Nanobody design against Methylibium PdtaR

The target is the putative transcriptional regulatory protein PdtaR from a Methylibium species, possibly just one domain of it. The site is a largely helical surface where leucines and valines lie among charged side chains. All structures and binding outcomes here are computer predictions, and none has been measured.

Target sequence: MTAYVVAGLAPERIKPVLDVALARFQHEEALRRELADARTQLSDRKLIDRAKGLLMSRQQLSEDEAYARLRKTAMDRGLRVAEVAQRLIDVADMLG

Starting nanobody: QVQLVESGGGLVQAGGSLRLSCTASGYIEDIDSVAWYRQAPGKERELVAAIIVGGLILYADSVKGRFTISRDNTKNTVSLQMDSLKPEDTAVYYCNARKYGRGLRDHDDFWGQGTQVTVSS

Predicted complex (target, then binder):
Amino acid sequence: MTAYVVAGLAPERIKPVLDVALARFQHEEALRRELADARTQLSDRKLIDRAKGLLMSRQQLSEDEAYARLRKTAMDRGLRVAEVAQRLIDVADMLG
Amino acid sequence: QVQLVESGGGLVQAGGSLRLSCTASGYIEDIDSVAWYRQAPGKERELVAAIIVGGLILYADSVKGRFTISRDNTKNTVSLQMDSLKPEDTAVYYCNARKYGRGLRDHDDFWGQGTQVTVSS
């Protein structure tokens, strides 16, 4: 915003305009961050769903058993569940 | 530099058994997965068996029930017990070890030179 072009500008008149511009920028940054977080959660969910499917089909596990194994592995290794899922998928994709 | 060295390959008649071993010639820390791949003449390299993070084990459908992958207590040796061998199992078998970095798909692969397995009818 280039709203500093007002003749006779005093600091008390300029500061409110700057404060609004800053607040607007901070709000937009917060929204962008929230969108990025949501996209990451969707991506993680897709990975986890694929990994559960692989465990269910390859090791004859129920959905609950497959997810529990992914969670346990993630906790044991200090990883996010999506990271475990990705590592499993990377290797399983080589099976063709 | 780390190298994996395969052993245990050879010539065997159909129905026979072989045990492949893979050892590291150097230090490898924090391996996420170990695997055996094979490549028959004129074909692409294919995954045969893997032990992946958390101890999950995968087998190619063509070897399930016949092959068993195992890992040594020291985790420096991985083996592939191959039973009920068929002529179509003839290939060069490669040992693989994979280590992930910090990125989601950031990983290093370590490969052996391969060992020939030949199954005659």

Residues are numbered sequentially along each chain, without an antibody numbering scheme. At the start, the binder's CDR2 lies against target Leu55, Leu88 and Val91, CDR1 pairs with Arg77 and Arg87, CDR3 reaches Glu83, Gln86 and Asp90, and the framework covers Met94 and Leu95. Each mutant is made from the running best and compared with it.

Mutant 1 changes aspartate 32 to glutamate in CDR1, leucine 56 to proline in CDR2 and glycine 101 to phenylalanine in CDR3. Asp32 forms salt bridges with target Arg77 and Arg87, Leu56 packs against target Leu55, Arg69 and Leu88, and Gly101 grazes Arg87. These changes render the binder far less sticky in the prediction. No reliable bound arrangement emerges. Proline could distort the loop and give up leucine's packing, but any of the three may be responsible.

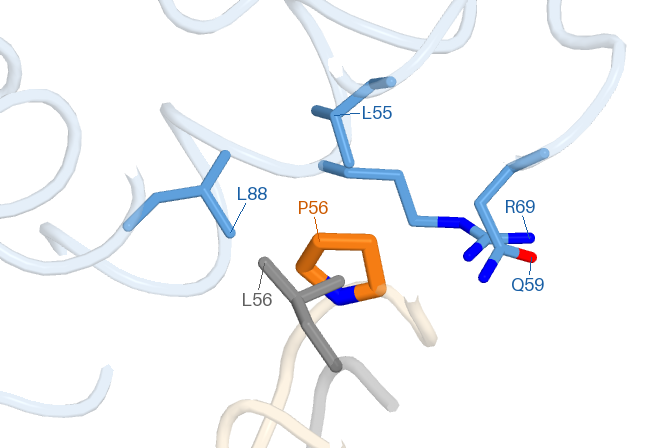
Leucine 56 to proline near target Leu55, Gln59, Arg69 and Leu88, with the old side chain gray, the new one orange and target residues blue. Only one of the repeated predictions is pictured each time, with dashes for its possible hydrogen bonds; the text follows the consensus of the predictions, so the two can differ.

Mutant 2 changes aspartate 32 to asparagine and, in CDR3, leucine 104 to phenylalanine and arginine 105 to isoleucine. Asp32 pairs with the two target arginines, Leu104 rests on Glu83 and Gln86, and Arg105 on Gln86. This binder is predicted to underperform the running best. Its placement is too uncertain to read contacts from, though neutralizing Asp32 and removing Arg105's charge are plausible costs on so charged a surface.

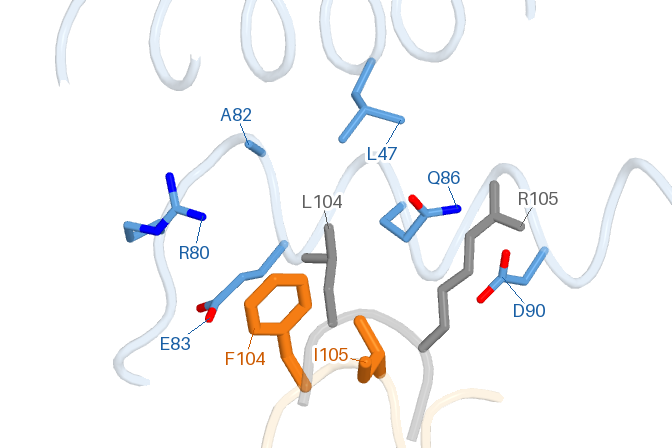
Leucine 104 to phenylalanine and arginine 105 to isoleucine, near target Glu83, Gln86 and Asp90.

Mutant 3 changes isoleucine 52 to valine in CDR2, where isoleucine packs against target Leu88 and Val91. If this change were made, binding would probably be improved, and it is carried forward. Valine touches the same two residues, so the contacts do not explain the gain. One carbon fewer may simply fit more comfortably.

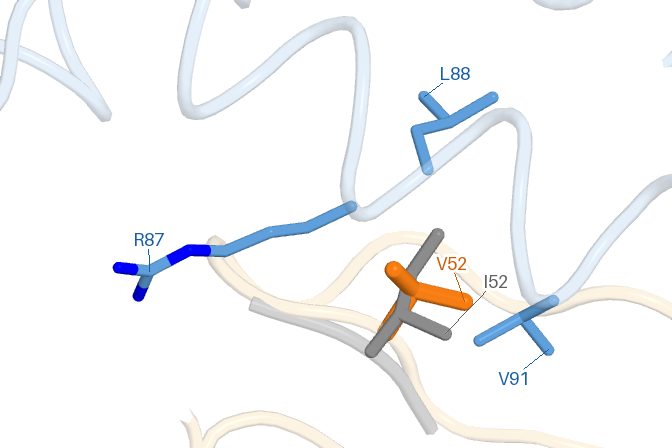
Isoleucine 52 to valine beside target Arg87, Leu88 and Val91.

Mutant 4 changes histidine 107 to phenylalanine in CDR3, where histidine has no lasting contact with the target. My read of the prediction is no real difference in affinity, so the running best stands. Phenylalanine also stays clear of the target, which likely explains the indifference.

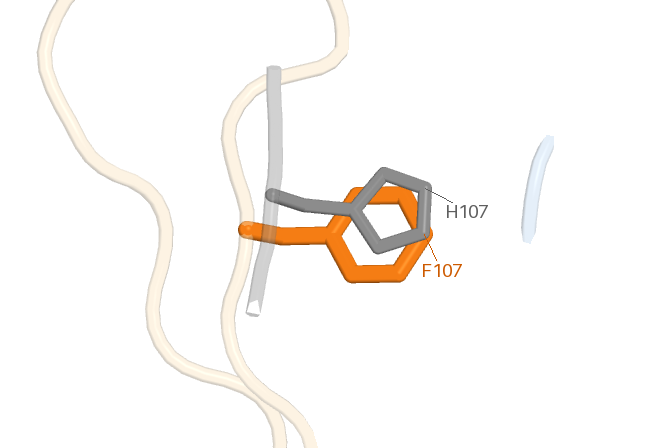
Histidine 107 to phenylalanine, with no target residue near enough to draw.

Mutant 5 changes valine 53 to serine in CDR2, and tyrosine 100 to arginine and arginine 105 to threonine in CDR3. In the running best, Val53 packs against target Thr73 and Arg77, Tyr100 lies on Arg87 and hydrogen-bonds to Asp90, and Arg105 touches Gln86 and forms a salt bridge with Asp90. Under this variant, the interaction is expected to be disfavored. Ser53 trades its packing for a backbone hydrogen bond to Arg77, Arg100 puts a positive charge against Arg87, and Thr105 loses touch. Each could contribute to the loss.

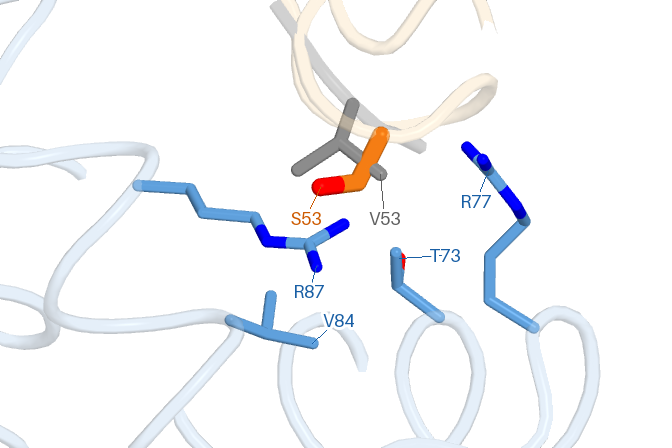
Valine 53 to serine among target Thr73, Arg77, Val84 and Arg87.

Mutant 6 changes alanine 50 to phenylalanine in CDR2, where alanine only brushes target Val91. The change renders the modelled binder much less sticky, with no dependable bound structure. Since it is the only change, the likely reading is that this spot has no room for an aromatic ring.

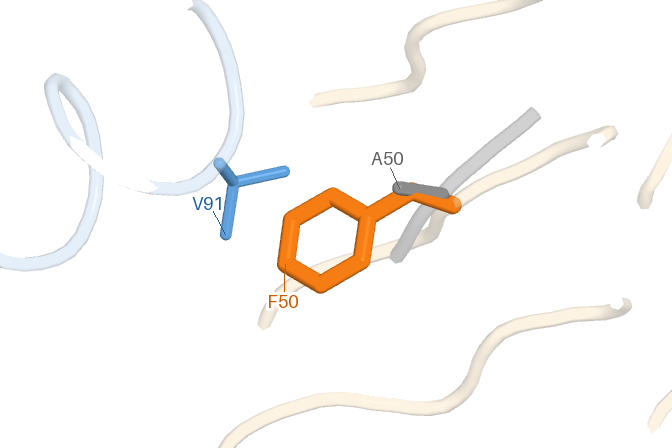
Alanine 50 to phenylalanine next to target Val91.

Mutant 7 changes tyrosine 100 to aspartate, leucine 104 to proline and arginine 105 to proline. The original residues hold CDR3 against target Glu83, Gln86, Arg87 and Asp90. The resulting binder is predicted to fall short of the running best. Asp100 just skims Arg87, Pro104 skims Met94, and Pro105 makes no stable contact. The loop seems to have lost its hold, perhaps because adjacent prolines restrict its shape.

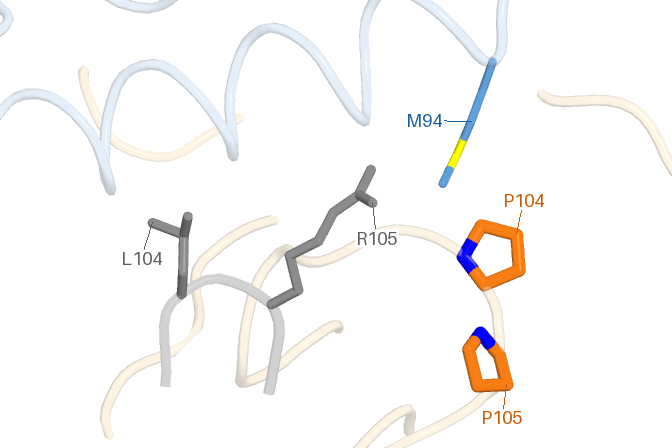
Leucine 104 and arginine 105 each changed to proline near target Met94, with the old binder laid onto the new pose.

Mutant 8 changes tyrosine 100 to leucine and arginine 105 to histidine. The old residues touch target Arg87 and Gln86 respectively, and both bond to Asp90. With these changes, binding would probably be severely compromised. No convincing complex forms. Leucine has no hydroxyl, and histidine is shorter than arginine and mostly neutral, so losing both links to Asp90 is one possible cause.

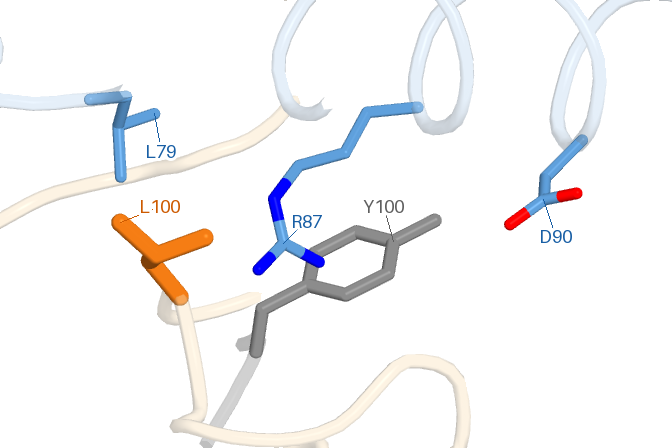
Tyrosine 100 to leucine near target Leu79, Arg87 and Asp90.

Mutant 9 changes leucine 104 to histidine, where leucine rests on target Glu83 and Gln86. I read this as probably no real difference in affinity, and leucine stays. His104 only grazes Glu83 and Arg87, while the backbones of binder Gly54 and Gly55 gain hydrogen bonds to target Arg69 and Gln59. Either these compensate or leucine's packing is worth little.

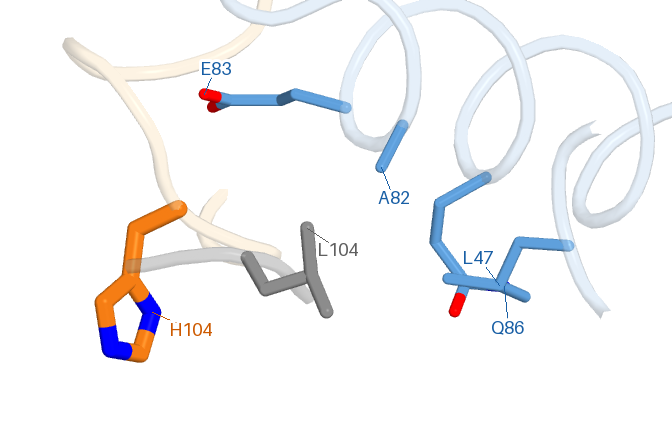
Leucine 104 to histidine near target Ala82, Glu83 and Gln86.

Mutant 10 changes aspartate 30 to tyrosine and isoleucine 31 to threonine in CDR1, along with alanine 50 to isoleucine. The first two lightly touch target Arg77, and Ala50 lightly touches Val91. The computed interaction is disfavored under this variant. Ile50 packs against Val91, and the backbones of Tyr30 and Gly101 bond to Arg77 and Arg87, but Asp32 loses its packing on Arg87 and Tyr100 its bond to Asp90. Bulk at position 50 may shift the binder, which would fit mutant 6, though the CDR1 changes could also be responsible.

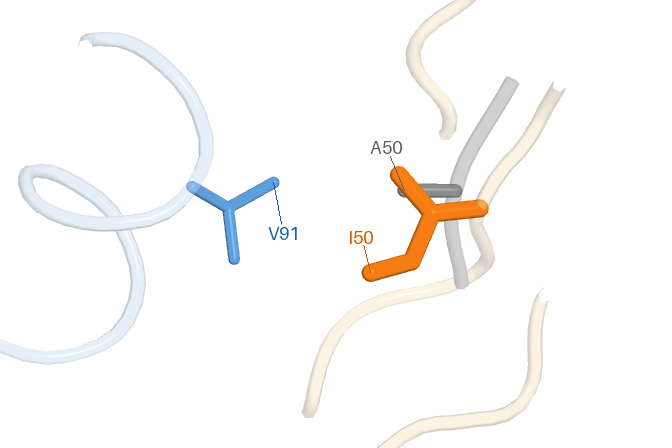
Alanine 50 to isoleucine next to target Val91.

Mutant 11 changes serine 33 to aspartate in CDR1, valine 53 to leucine and histidine 107 to phenylalanine. Ser33 brushes target Val91, Val53 packs against Thr73 and Arg77, and His107 is out of contact. These changes make for a stickier binder in the prediction, and all three are carried forward. Leu53 keeps valine's partners, extends to Val84 and Arg87, and adds a backbone hydrogen bond to Arg77. Asp33 still only brushes Val91 and Phe107 remains clear. Binder Leu47 and Lys64 gain hydrogen bonds to the target backbone, while the Asp32 salt bridge to Arg87 and the Tyr100 bond to Asp90 disappear. Leucine's longer reach is an attractive explanation, but it is not tested alone.

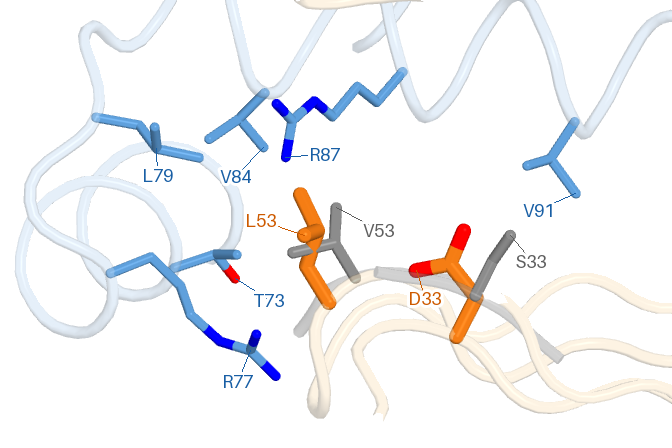
Valine 53 to leucine and serine 33 to aspartate, with target Thr73, Arg77, Val84, Arg87 and Val91.

Mutant 12 changes isoleucine 31 to arginine and tyrosine 100 to glutamine. Ile31 now has no persistent contact, and Tyr100 lies on target Arg87. This binder is expected to underperform the running best. Gln100 and the backbone of Arg31 hydrogen-bond to Arg87, and Asp33 forms a salt bridge with it. However, Asp32 and Leu53 lose their salt bridge and packing with Arg77, and the new polar contacts apparently do not make up for that.

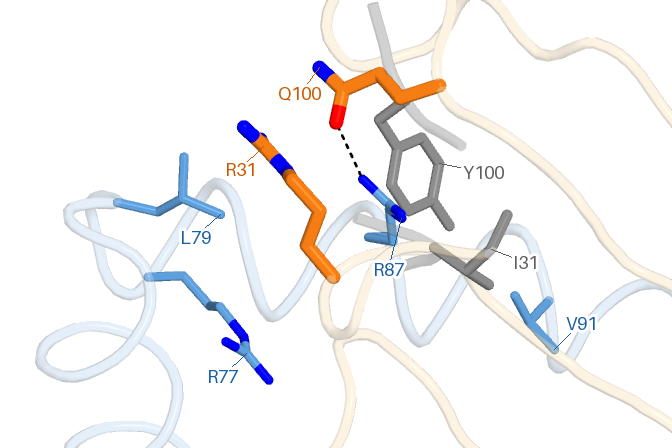
Tyrosine 100 to glutamine and isoleucine 31 to arginine, near target Arg77, Leu79, Arg87 and Val91.

Mutant 13 changes glycine 55 to glutamate and leucine 56 to phenylalanine, both in CDR2. Gly55 grazes target Arg69, and Leu56 packs against target Leu55, Arg69, Leu70, Thr73 and Leu88. If both changes were made, binding would probably be improved, and both are carried forward. Phe56 keeps all those partners and adds Val84. Glu55 forms a salt bridge with Lys72, rests on Thr73 and bonds through its backbone to Arg69, although it sits near the like charge of Asp76. Binder Leu47 and Leu58 give up some contact. Fuller hydrophobic packing and the new charge pair may both help.

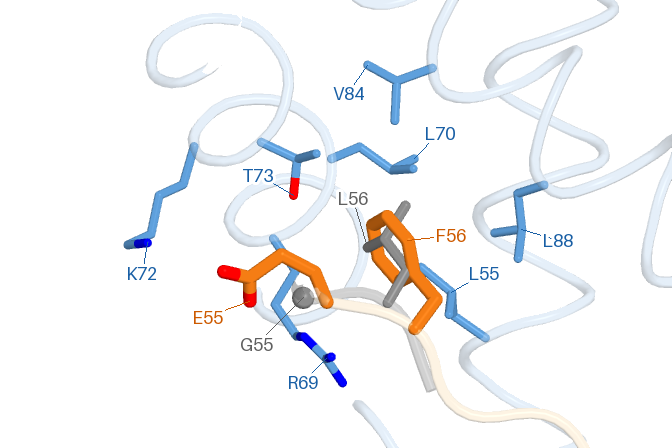
Leucine 56 to phenylalanine and glycine 55 to glutamate, with target Leu55, Arg69, Leu70, Lys72, Thr73, Val84 and Leu88.

Mutant 14 changes phenylalanine 56 to tyrosine and, in CDR3, tyrosine 100 to aspartate and aspartate 106 to arginine. Phe56 sits in the pocket just described, Tyr100 lies on target Arg87, and Asp106 makes no regular contact. My read is a probable loss in affinity. Tyr56 hydrogen-bonds to Thr73 and the Arg69 backbone but loses Leu70. Neither Asp100 nor Arg106 engages the target, and Arg105 loses its salt bridge to Asp90, although Asp32 and Phe107 pick up Arg87. The cost could lie in burying a hydroxyl or in loosening CDR3.

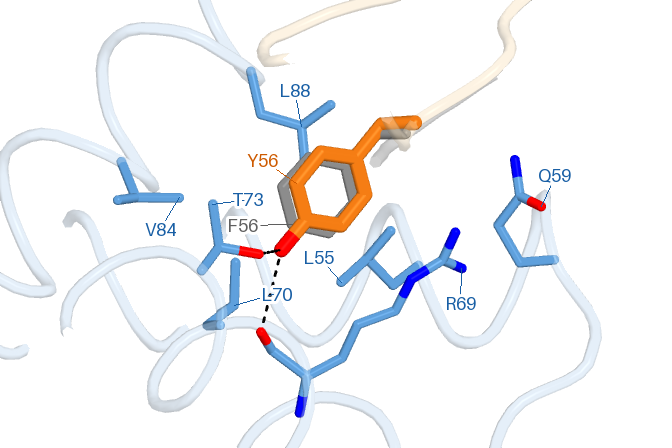
Phenylalanine 56 to tyrosine among target Leu55, Arg69, Leu70, Thr73, Val84 and Leu88.

Mutant 15 changes tyrosine 59 to isoleucine in CDR2, and glycine 101 to alanine and arginine 102 to tyrosine in CDR3. Tyr59 bonds through its backbone to target Arg58, Gly101 skims Arg87, and Arg102 stays off the target. The interaction is predicted to be disfavored. The contacts are essentially unchanged and offer no explanation, so the binder's own shape may be affected.

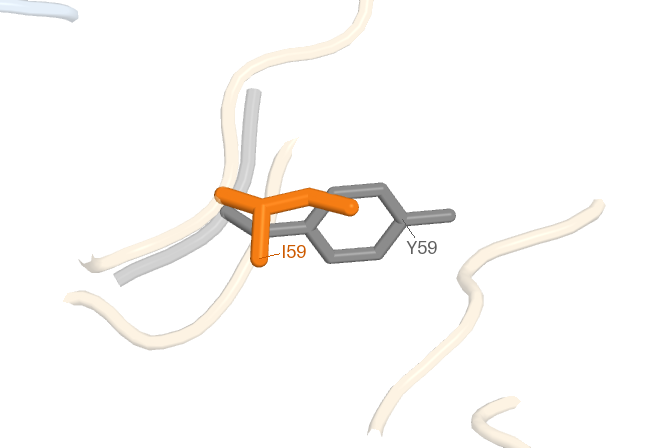
Tyrosine 59 to isoleucine, with no target residue close enough to show.

Mutant 16 changes leucine 104 to serine, where leucine now rests on target Gln86. The change leaves the modelled binder about as sticky as before and is not kept. Ser104 only brushes Arg87, and framework Tyr37 regains its packing on Met94. Together with mutant 9, this suggests that leucine contributes little here.

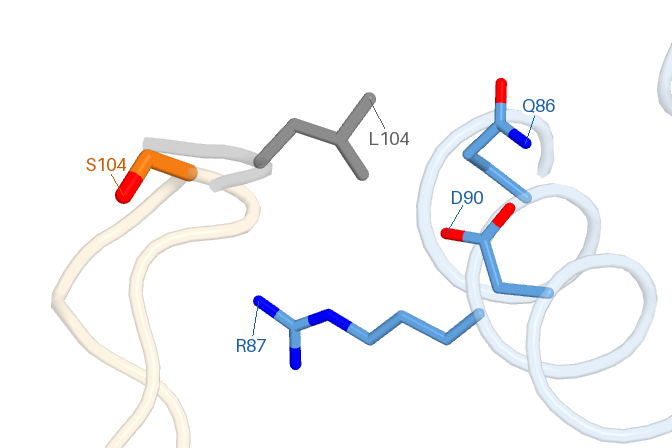
Leucine 104 to serine near target Gln86, Arg87 and Asp90.

The overall best is mutant 13, which carries Asp33, Val52, Leu53, Glu55, Phe56 and Phe107. It is predicted to bind far better than the starting design, with moderate confidence in the modelled interface.

Final nanobody: QVQLVESGGGLVQAGGSLRLSCTASGYIEDIDDVAWYRQAPGKERELVAAIVLGEFILYADSVKGRFTISRDNTKNTVSLQMDSLKPEDTAVYYCNARKYGRGLRDFDDFWGQGTQVTVSS

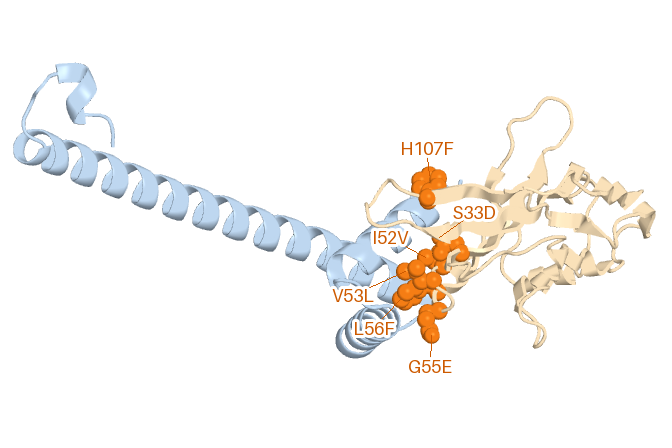
The final complex, with the target pale blue, the binder pale orange and side chains that differ from the start as orange spheres.

The predictions favor a binder centered on hydrophobic packing by CDR2. They favor phenylalanine at position 56 against target Leu55, Leu70, Val84 and Leu88, leucine at 53 reaching from Thr73 to Arg87, and a compact valine at 52 on Val91. Binder Leu58 and Leu47 extend this cover toward Ala92, Met94 and Leu95, while the backbones of Ile57 and Tyr59 bond to target Gln59 and Arg58. Around that core, the favored design matches charges, with binder Asp32 facing Arg77, Glu55 facing Lys72 and Arg105 facing Asp90, and it keeps Tyr100 against Arg87.

Only the preference at 52 and the penalty for phenylalanine at 50 are isolated by single changes. Every mutant replacing Asp32, Tyr100, Gly101 or Arg105 is predicted to bind less well, but always alongside other changes. Position 104 tolerates histidine or serine, and 107 tolerates phenylalanine. The predictions argue against bulk at 50 and, more tentatively, against proline in the contact loops, a positive charge beside target Arg87, and trading established packing for extra hydrogen bonds.